# A minibinder against the helical face of RHECIAT_CH0001935

A leucine at the end of a helix, with an alanine on one side and an aspartate on the other, marked the site studied here on the MPN domain of the UPF0758 protein RHECIAT_CH0001935 from Rhizobium etli. The starting design was a helical minibinder of 82 residues.

Target sequence: VLSSWSSVIQYCHAAMAHETREQFRILFLDKRNVLIADEVQGRGTVDHTPVYPREVVKRALELSATAIILVHNHPSGDPTPSRADIDMTKVIIEAAKALDITVHDHIIIGKDGHVSLKGLKLI

Starting binder sequence: SNDAARIERLAAARMKELVLPVIQAMDSGESPEYIQRLKRRIARFLQMLREEGHYGLRDRFYRVFSLLFGYDPEVHRIVERN

Folding the sequences together gives this model.
């Protein structure tokens, strides 16, 4: 739902847009897309946060999530995806899909805006 | 057929049941021997999928195994055994 999506973006922006370090956050959803958990998976340096597909899958399975939304910020304020952002997302999608877990999108939060990897057709 | 979709759903459910304990054991620092035992359960499941003719599912889940756990020579041997 558009308003529901906008609320997710506004929430993530408020939580992450001004962070001085890159944070990787996962929204875990049930089959009705109701939020069941919101977890920060890691905090890194200004320009790097390690994210492990195994840990994403683990938490999704432990929470019985059927869908997730991946979110992270760029401390620079520029939400343009890197190649690493795209490649990591594709690995997570492949592993999750085979286990009946949908990755709805990966949102990158900048200072004044955001980018949707799915909206840019990068995933 | 409905059988193919049902088999896929059951296989995914079983794969989830087998994968989670491996990840949890690795995170809790269980012995390599115990972790390998859990990985063998995945390998035997993949072998069974092959033996029952579910080659696509076997290949899909072995790729997931590799993405999550990396190359494991013992598991590879079991999965590729004729």
């Amino acid at each position: 739902v558009l308003s529901s999506w906008s609320s997710v973006i506004q929430y993530c922006h408020a939580a992450m847009a001004h962070e001085t370090r890159e944070q990787f956050r996962i929204l875990f959803l049930d089959k009705r897309n109701v939020l069941i958990a919101d977890e920060v998976q890691g905090r890194g340096t200004v320009d790097h946060t390690p994210v492990y597909p195994r840990e994403v899958v683990k938490r999704a399975l432990e929470l019985s999530a059927t869908a997730i939304i991946l979110v992270h910020n760029h401390p620079s304020g520029d939400p343009t995806p890197s190649r690493a952002d795209i490649d990591m997302t594709k690995v997570i999608i492949e592993a999750a899909k085979a286990l009946d877990i949908t990755v709805h999108d990966h949102i990158i939060i900048g200072k004044d805006g955001h980018v949707s990897l799915k909206g840019l057709k990068l995933i | 057929s409905n059988d193919a979709a049902r088999i896929e759903r059951l296989a995914a459910a079983r794969m989830k049941e087998l994968v989670l304990p491996v990840i949890q054991a690795m995170d809790s620092g269980e012995s390599p021997e115990y972790i390998q035992r859990l990985k063998r359960r995945i390998a035997r499941f993949l072998q069974m999928l092959r033996e029952e003719g579910h080659y696509g599912l076997r290949d899909r889940f072995y790729r997931v195994f590799s993405l999550l756990f990396g190359y494991d020579p013992e598991v590879h041997r079991i999965v590729e055994r004729n």

All structures were computed, and each outcome reflects how a model rated the predicted interface, with nothing measured.

That leucine, target Leu99, shared a helix with Val91, Glu94, Ala95 and Ala98, just ahead of a loop bearing Asp100 and Ile101. Another target helix presented Pro53, Val57 and Leu61 among the charged Arg54, Glu55, Lys58 and Glu62. The binder laid its helices 1 and 3 across this face. Each candidate was built from the best design so far, called the reference, and compared with it.

## The surface around target Ala98 and Leu61

The first candidate had leucine in place of binder Phe61, on helix 3, and it ranked better than the starting design. Both side chains rested against target Ala98, so the local contact did not explain the difference. Helix 1 changed its contacts, however. Binder Ala12 reached target Asp100, binder Ile23 traded target Arg54 for Glu62, and binder Leu20 left target Lys58 and Leu61. Binder Asp27 also came near the similarly charged target Glu62. The smaller leucine may have let the helices settle differently over a shallow surface. This candidate became the reference.

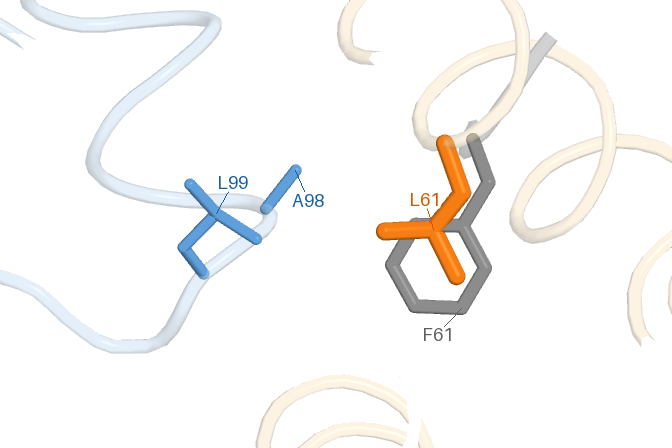
Leucine in place of binder Phe61 beside target Ala98 and Leu99, with the old side chain gray, the new one orange and target residues blue. Here and below, any dashes link polar atoms that lie close in one sampled model; the text follows the consensus of the predictions, so the two can differ.

With leucine in place of binder Val19, on helix 1, predicted affinity was slightly higher. Valine had only grazed target Leu61, whereas leucine lay against both target Leu61 and Leu99. Its extra reach probably helped it cover the nonpolar surface between the two target helices. The replacement was carried forward.

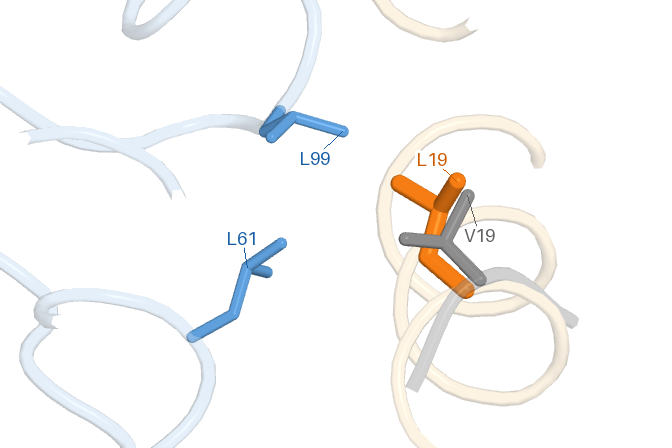
Leucine in place of binder Val19, with target Leu61 and Leu99.

Tyrosine in place of binder Ile23, a turn further along helix 1, ranked lower. Isoleucine had touched target Lys58, Leu61 and Glu62, but tyrosine kept only Lys58. A compact aliphatic group can nestle between a leucine and the carbon stems of charged residues, and the long, rigid ring apparently fitted that space less well. The reference kept Ile23.

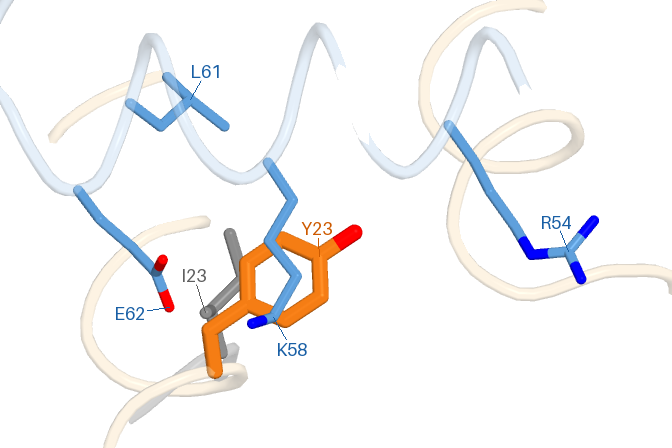
Tyrosine in place of binder Ile23, with target Arg54, Lys58, Leu61 and Glu62.

The next candidate combined arginine in place of binder Ala12, isoleucine in place of Leu19 and lysine in place of Leu61. It ranked far worse. On helix 1, Arg12 formed a salt bridge with target Asp100 but lost alanine's contact with Leu99, and Ile19 no longer reached target Leu61. Binder Lys61 hydrogen-bonded to the backbone of target Ala98, where leucine had packed.

The binder also shifted. Its Lys16 paired with target Asp100 and its Leu20 gained packing, while its Met15 left target Leu99 and its Ile23 left target Leu61 and Glu62. The new polar bonds seemingly did not make up for the disturbed nonpolar fit, although no single replacement could be blamed. None was kept.

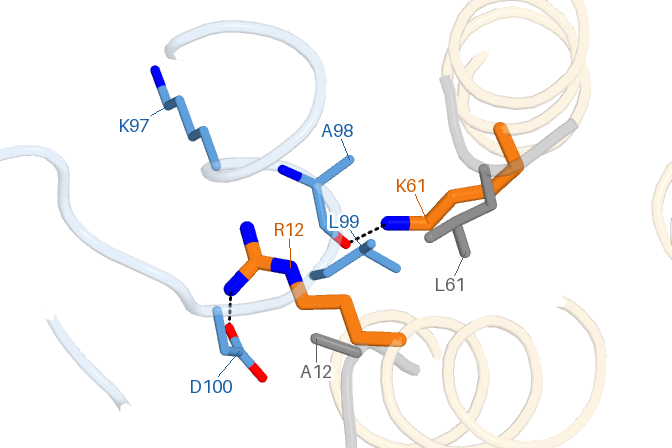
Arginine in place of binder Ala12 and lysine in place of binder Leu61, with target Lys97, Ala98, Leu99 and Asp100.

## The patch around target Val57 and Val91

Arginine in place of binder Asp27, phenylalanine in place of Leu67 and leucine in place of His76 together left predicted binding about unchanged. On helix 1, Asp27 had paired with target Lys58 while lying near the negative Glu62, and arginine instead bridged to target Glu55 and Glu62. On helix 3, Phe67 kept leucine's contacts with target Pro53 and Arg54, added a backbone hydrogen bond to Arg54, and extended to Val57, Val91 and Ala95. Position 76, on binder helix 4, had no lasting contact in either form.

Meanwhile, binder Arg63 lost its salt bridge to target Glu94, binder Val64 left target Ala95, and binder Ala12 left target Asp100. Gains and losses may have cancelled, and the reference stood.

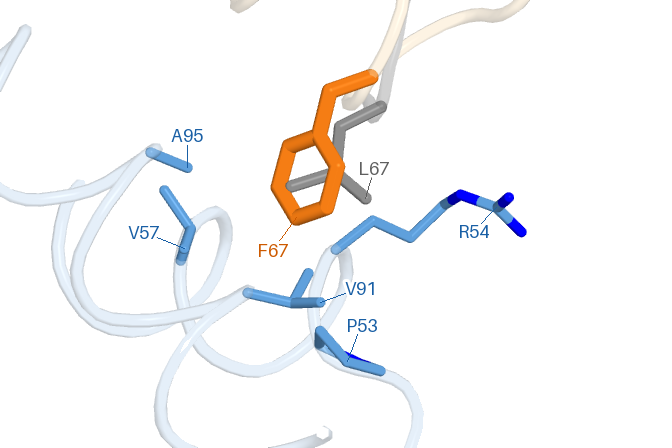
Phenylalanine in place of binder Leu67, with target Pro53, Arg54, Val57, Val91 and Ala95.

For arginine in place of binder Lys16, alanine in place of Val64 and phenylalanine in place of Leu67, the predicted effect was slightly negative. Arg16, on helix 1, preserved lysine's contacts and added target Ile101. Ala64 held target Leu99 but fell short of Ala95, while Phe67 again spread to target Val57, Val91 and Ala95. The salt bridges from binder Asp27 to target Lys58 and from binder Arg63 to target Glu94 disappeared. Both Phe67 candidates thus lost the Glu94 pairing, which suggested that the ring disturbed its neighbours, though it was never tested alone. The candidate was set aside.

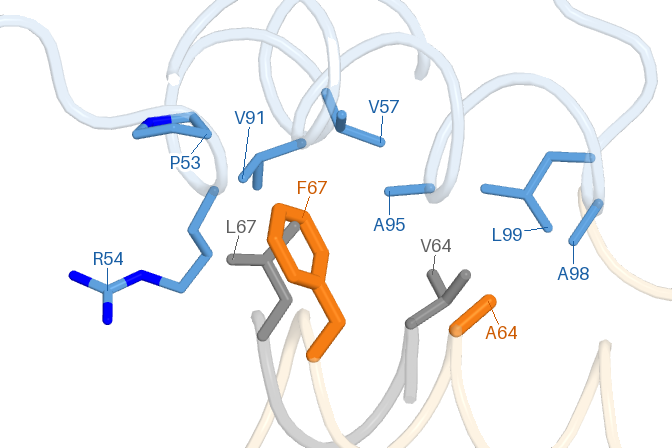
Phenylalanine in place of binder Leu67 and alanine in place of binder Val64, with target residues including Arg54, Val57, Val91, Ala95 and Leu99.

## The helix end at target Leu99

A candidate with arginine in place of binder Lys16, arginine in place of Ser28 and lysine in place of Tyr34 ranked about level with the reference. Like lysine, Arg16 lay along target Leu61 and Leu99 and hydrogen-bonded to the Leu99 backbone. Both side chains offer a long carbon stem tipped with a hydrogen-bond donor. Binder positions 28 and 34, on helices 1 and 2, made no persistent contact before or after. These replacements were not adopted.

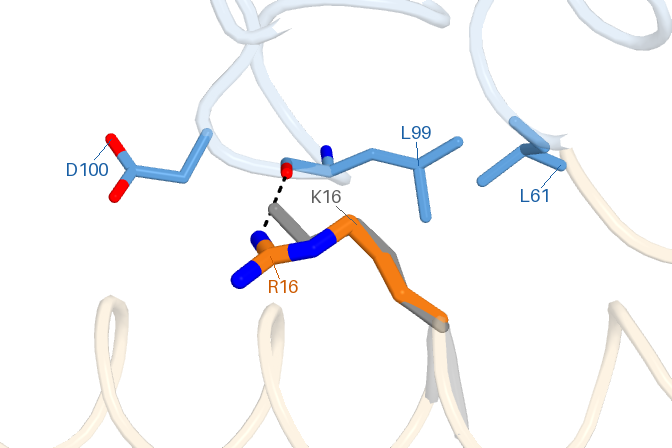
Arginine in place of binder Lys16, with target Leu61, Leu99 and Asp100.

Valine in place of binder Ala12, valine in place of Leu19 and methionine in place of Leu61 gave a lower predicted affinity. Val12 retained the contacts with target Leu99 and Asp100, but Val19 only brushed target Leu61, and Met61 scarcely met target Ala98. The binder moved, drawing its Ile23 off target Leu61 and Glu62 and bringing its Glu8 near the like charge of target Asp100. The result agreed with the earlier preference for leucine over valine at position 19, but the other replacements may have contributed. The reference was retained.

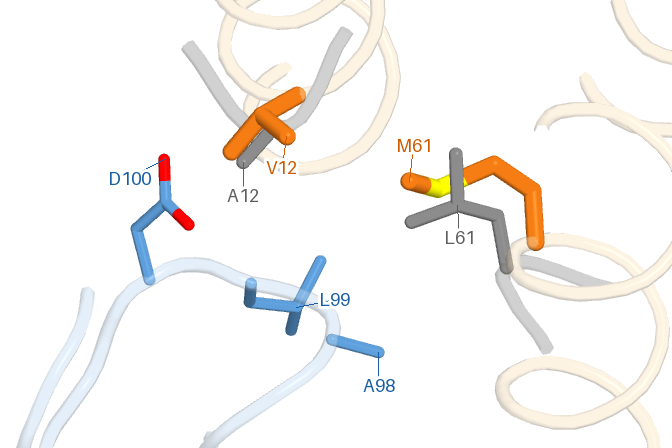
Valine in place of binder Ala12 and methionine in place of binder Leu61, with target Ala98, Leu99 and Asp100.

With serine in place of binder Ala12, valine in place of Ile23 and glutamine in place of Asn82, the predicted effect was roughly neutral. Serine stayed against target Leu99 and exchanged the Asp100 contact for a hydrogen bond to the Ala98 backbone. Valine held target Lys58 and Glu62 but lost Leu61. The binder's terminal residue 82 had no stable contact either way. Small changes of size seemed tolerable at positions 12 and 23, unless their effects offset each other. Nothing was carried forward.

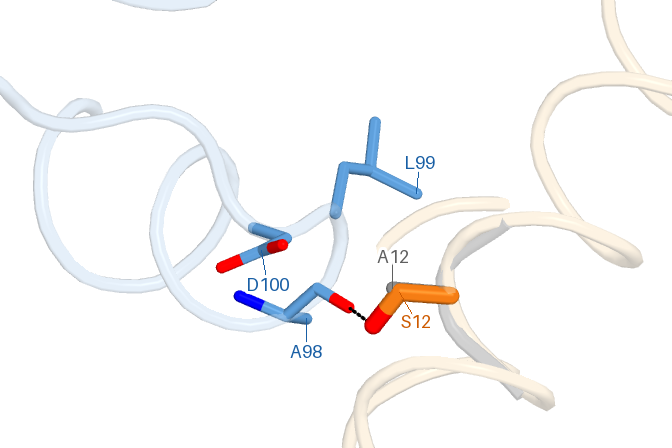
Serine in place of binder Ala12, with target Ala98, Leu99 and Asp100.

Phenylalanine in place of binder Arg60, on helix 3, reduced predicted binding. In the reference, arginine only skimmed target Ala98, whereas the ring pressed against target Glu94, Lys97 and Ala98. The binder shifted, and although helix 1 picked up other contacts, its Met15 lost target Leu99, and its Leu19 and Ile23 lost target Leu61. Packing at the rim had probably come at the expense of the central leucines, and Arg60 stayed.

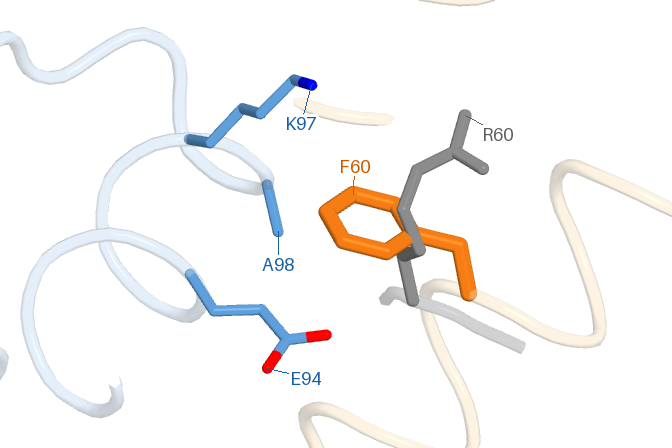
Phenylalanine in place of binder Arg60, with target Glu94, Lys97 and Ala98.

Tested alone, arginine in place of binder Lys16 ranked about the same as the reference. The packing against target Leu61 and Leu99 persisted, as did the hydrogen bond to the Leu99 backbone. Binder Leu68 gained a backbone hydrogen bond to target Arg54 without evident benefit. The two basic residues appeared interchangeable here, and the reference did not change.

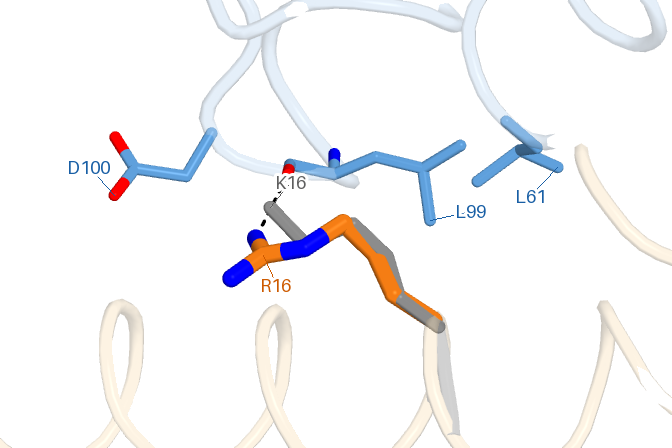
Arginine in place of binder Lys16, beside target Leu61, Leu99 and Asp100.

## The charged edge and the binder's periphery

Glutamate in place of binder Met26, on helix 1, left predicted affinity essentially unchanged. Methionine had touched target Arg54 in the starting design, but it had no regular partner in the current reference, and glutamate found none either. The added charge presumably faced solvent, and it was not kept.

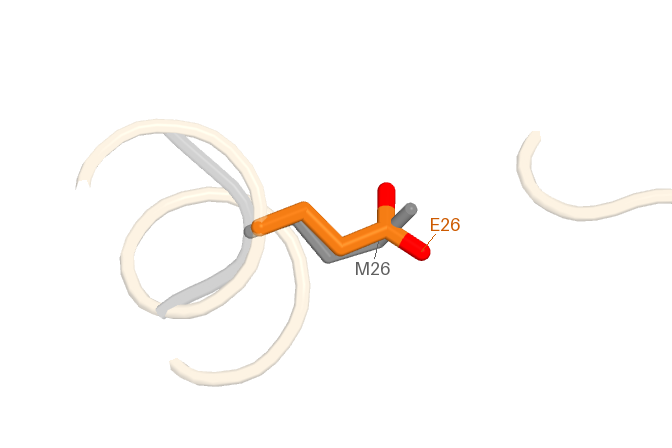
Glutamate in place of binder Met26, with no target residue near enough to be drawn.

Another candidate carried alanine in place of binder Glu8, arginine in place of Lys16 and arginine in place of Asp27, all on helix 1. It ranked slightly higher. Position 8 had no sustained contact in either form, and Arg16 reproduced lysine's interactions. Arg27 gave up aspartate's pairing with target Lys58, removed the like-charge approach to Glu62, and formed salt bridges with Glu55 and Glu62. Binder Leu67 also reached target Val91, while binder Leu68 gained packing against target Arg54 and a backbone hydrogen bond to Lys58.

The charge match at position 27 was a plausible cause, but Arg27 was never isolated and had earlier been part of a neutral combination. All three replacements entered the reference.

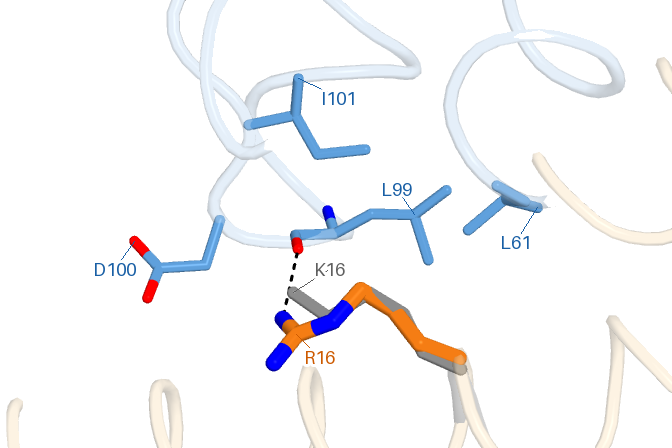
Arginine in place of binder Lys16, with target Leu61, Leu99, Asp100 and Ile101.

Asparagine in place of binder Gln47, on helix 2, made no appreciable difference to the ranking. Neither amide engaged the target consistently, so shortening the side chain probably had little to act on. Gln47 remained.

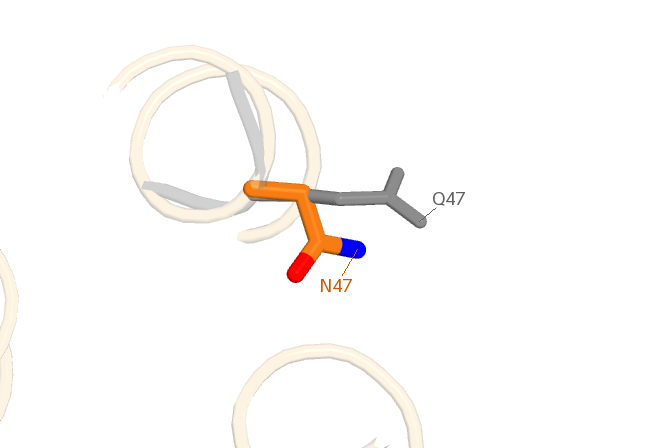
Asparagine in place of binder Gln47, with no target residue close enough to appear.

## The interface as a whole

The best design overall had alanine in place of binder Glu8, arginine in place of Lys16, leucine in place of Val19, arginine in place of Asp27 and leucine in place of Phe61. It ranked far better than the start, and its interface was predicted with confidence.

Final binder sequence: SNDAARIARLAAARMRELLLPVIQAMRSGESPEYIQRLKRRIARFLQMLREEGHYGLRDRLYRVFSLLFGYDPEVHRIVERN

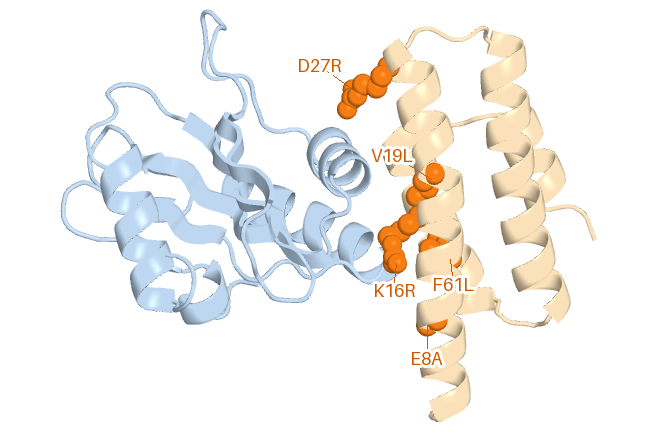
The whole final complex, with the target pale blue, the binder pale orange and the side chains that differ from the start as orange spheres.

The predictions favored a binder that covered target Leu61, Ala98 and Leu99 with moderately sized aliphatic side chains. Single replacements supported leucine at binder position 61, leucine more modestly at 19, and isoleucine over tyrosine at 23. Around these, the better-ranked designs had a small residue at 12, methionine at 15, and lysine or arginine at 16. Binder Val64, Leu67 and Leu68 extended the packing along helix 3. At the edges, binder Arg63 paired with target Glu94, and binder Arg27 matched target Glu55 and Glu62, though its own benefit remained uncertain.

The predictions disfavored the aromatic rings tried at binder positions 23, 60 and 61, and showed no gain from combinations with one at 67. They also argued against adding salt bridges or rim contacts when doing so drew binder Met15, Leu19 or Ile23 away from the target's central leucines.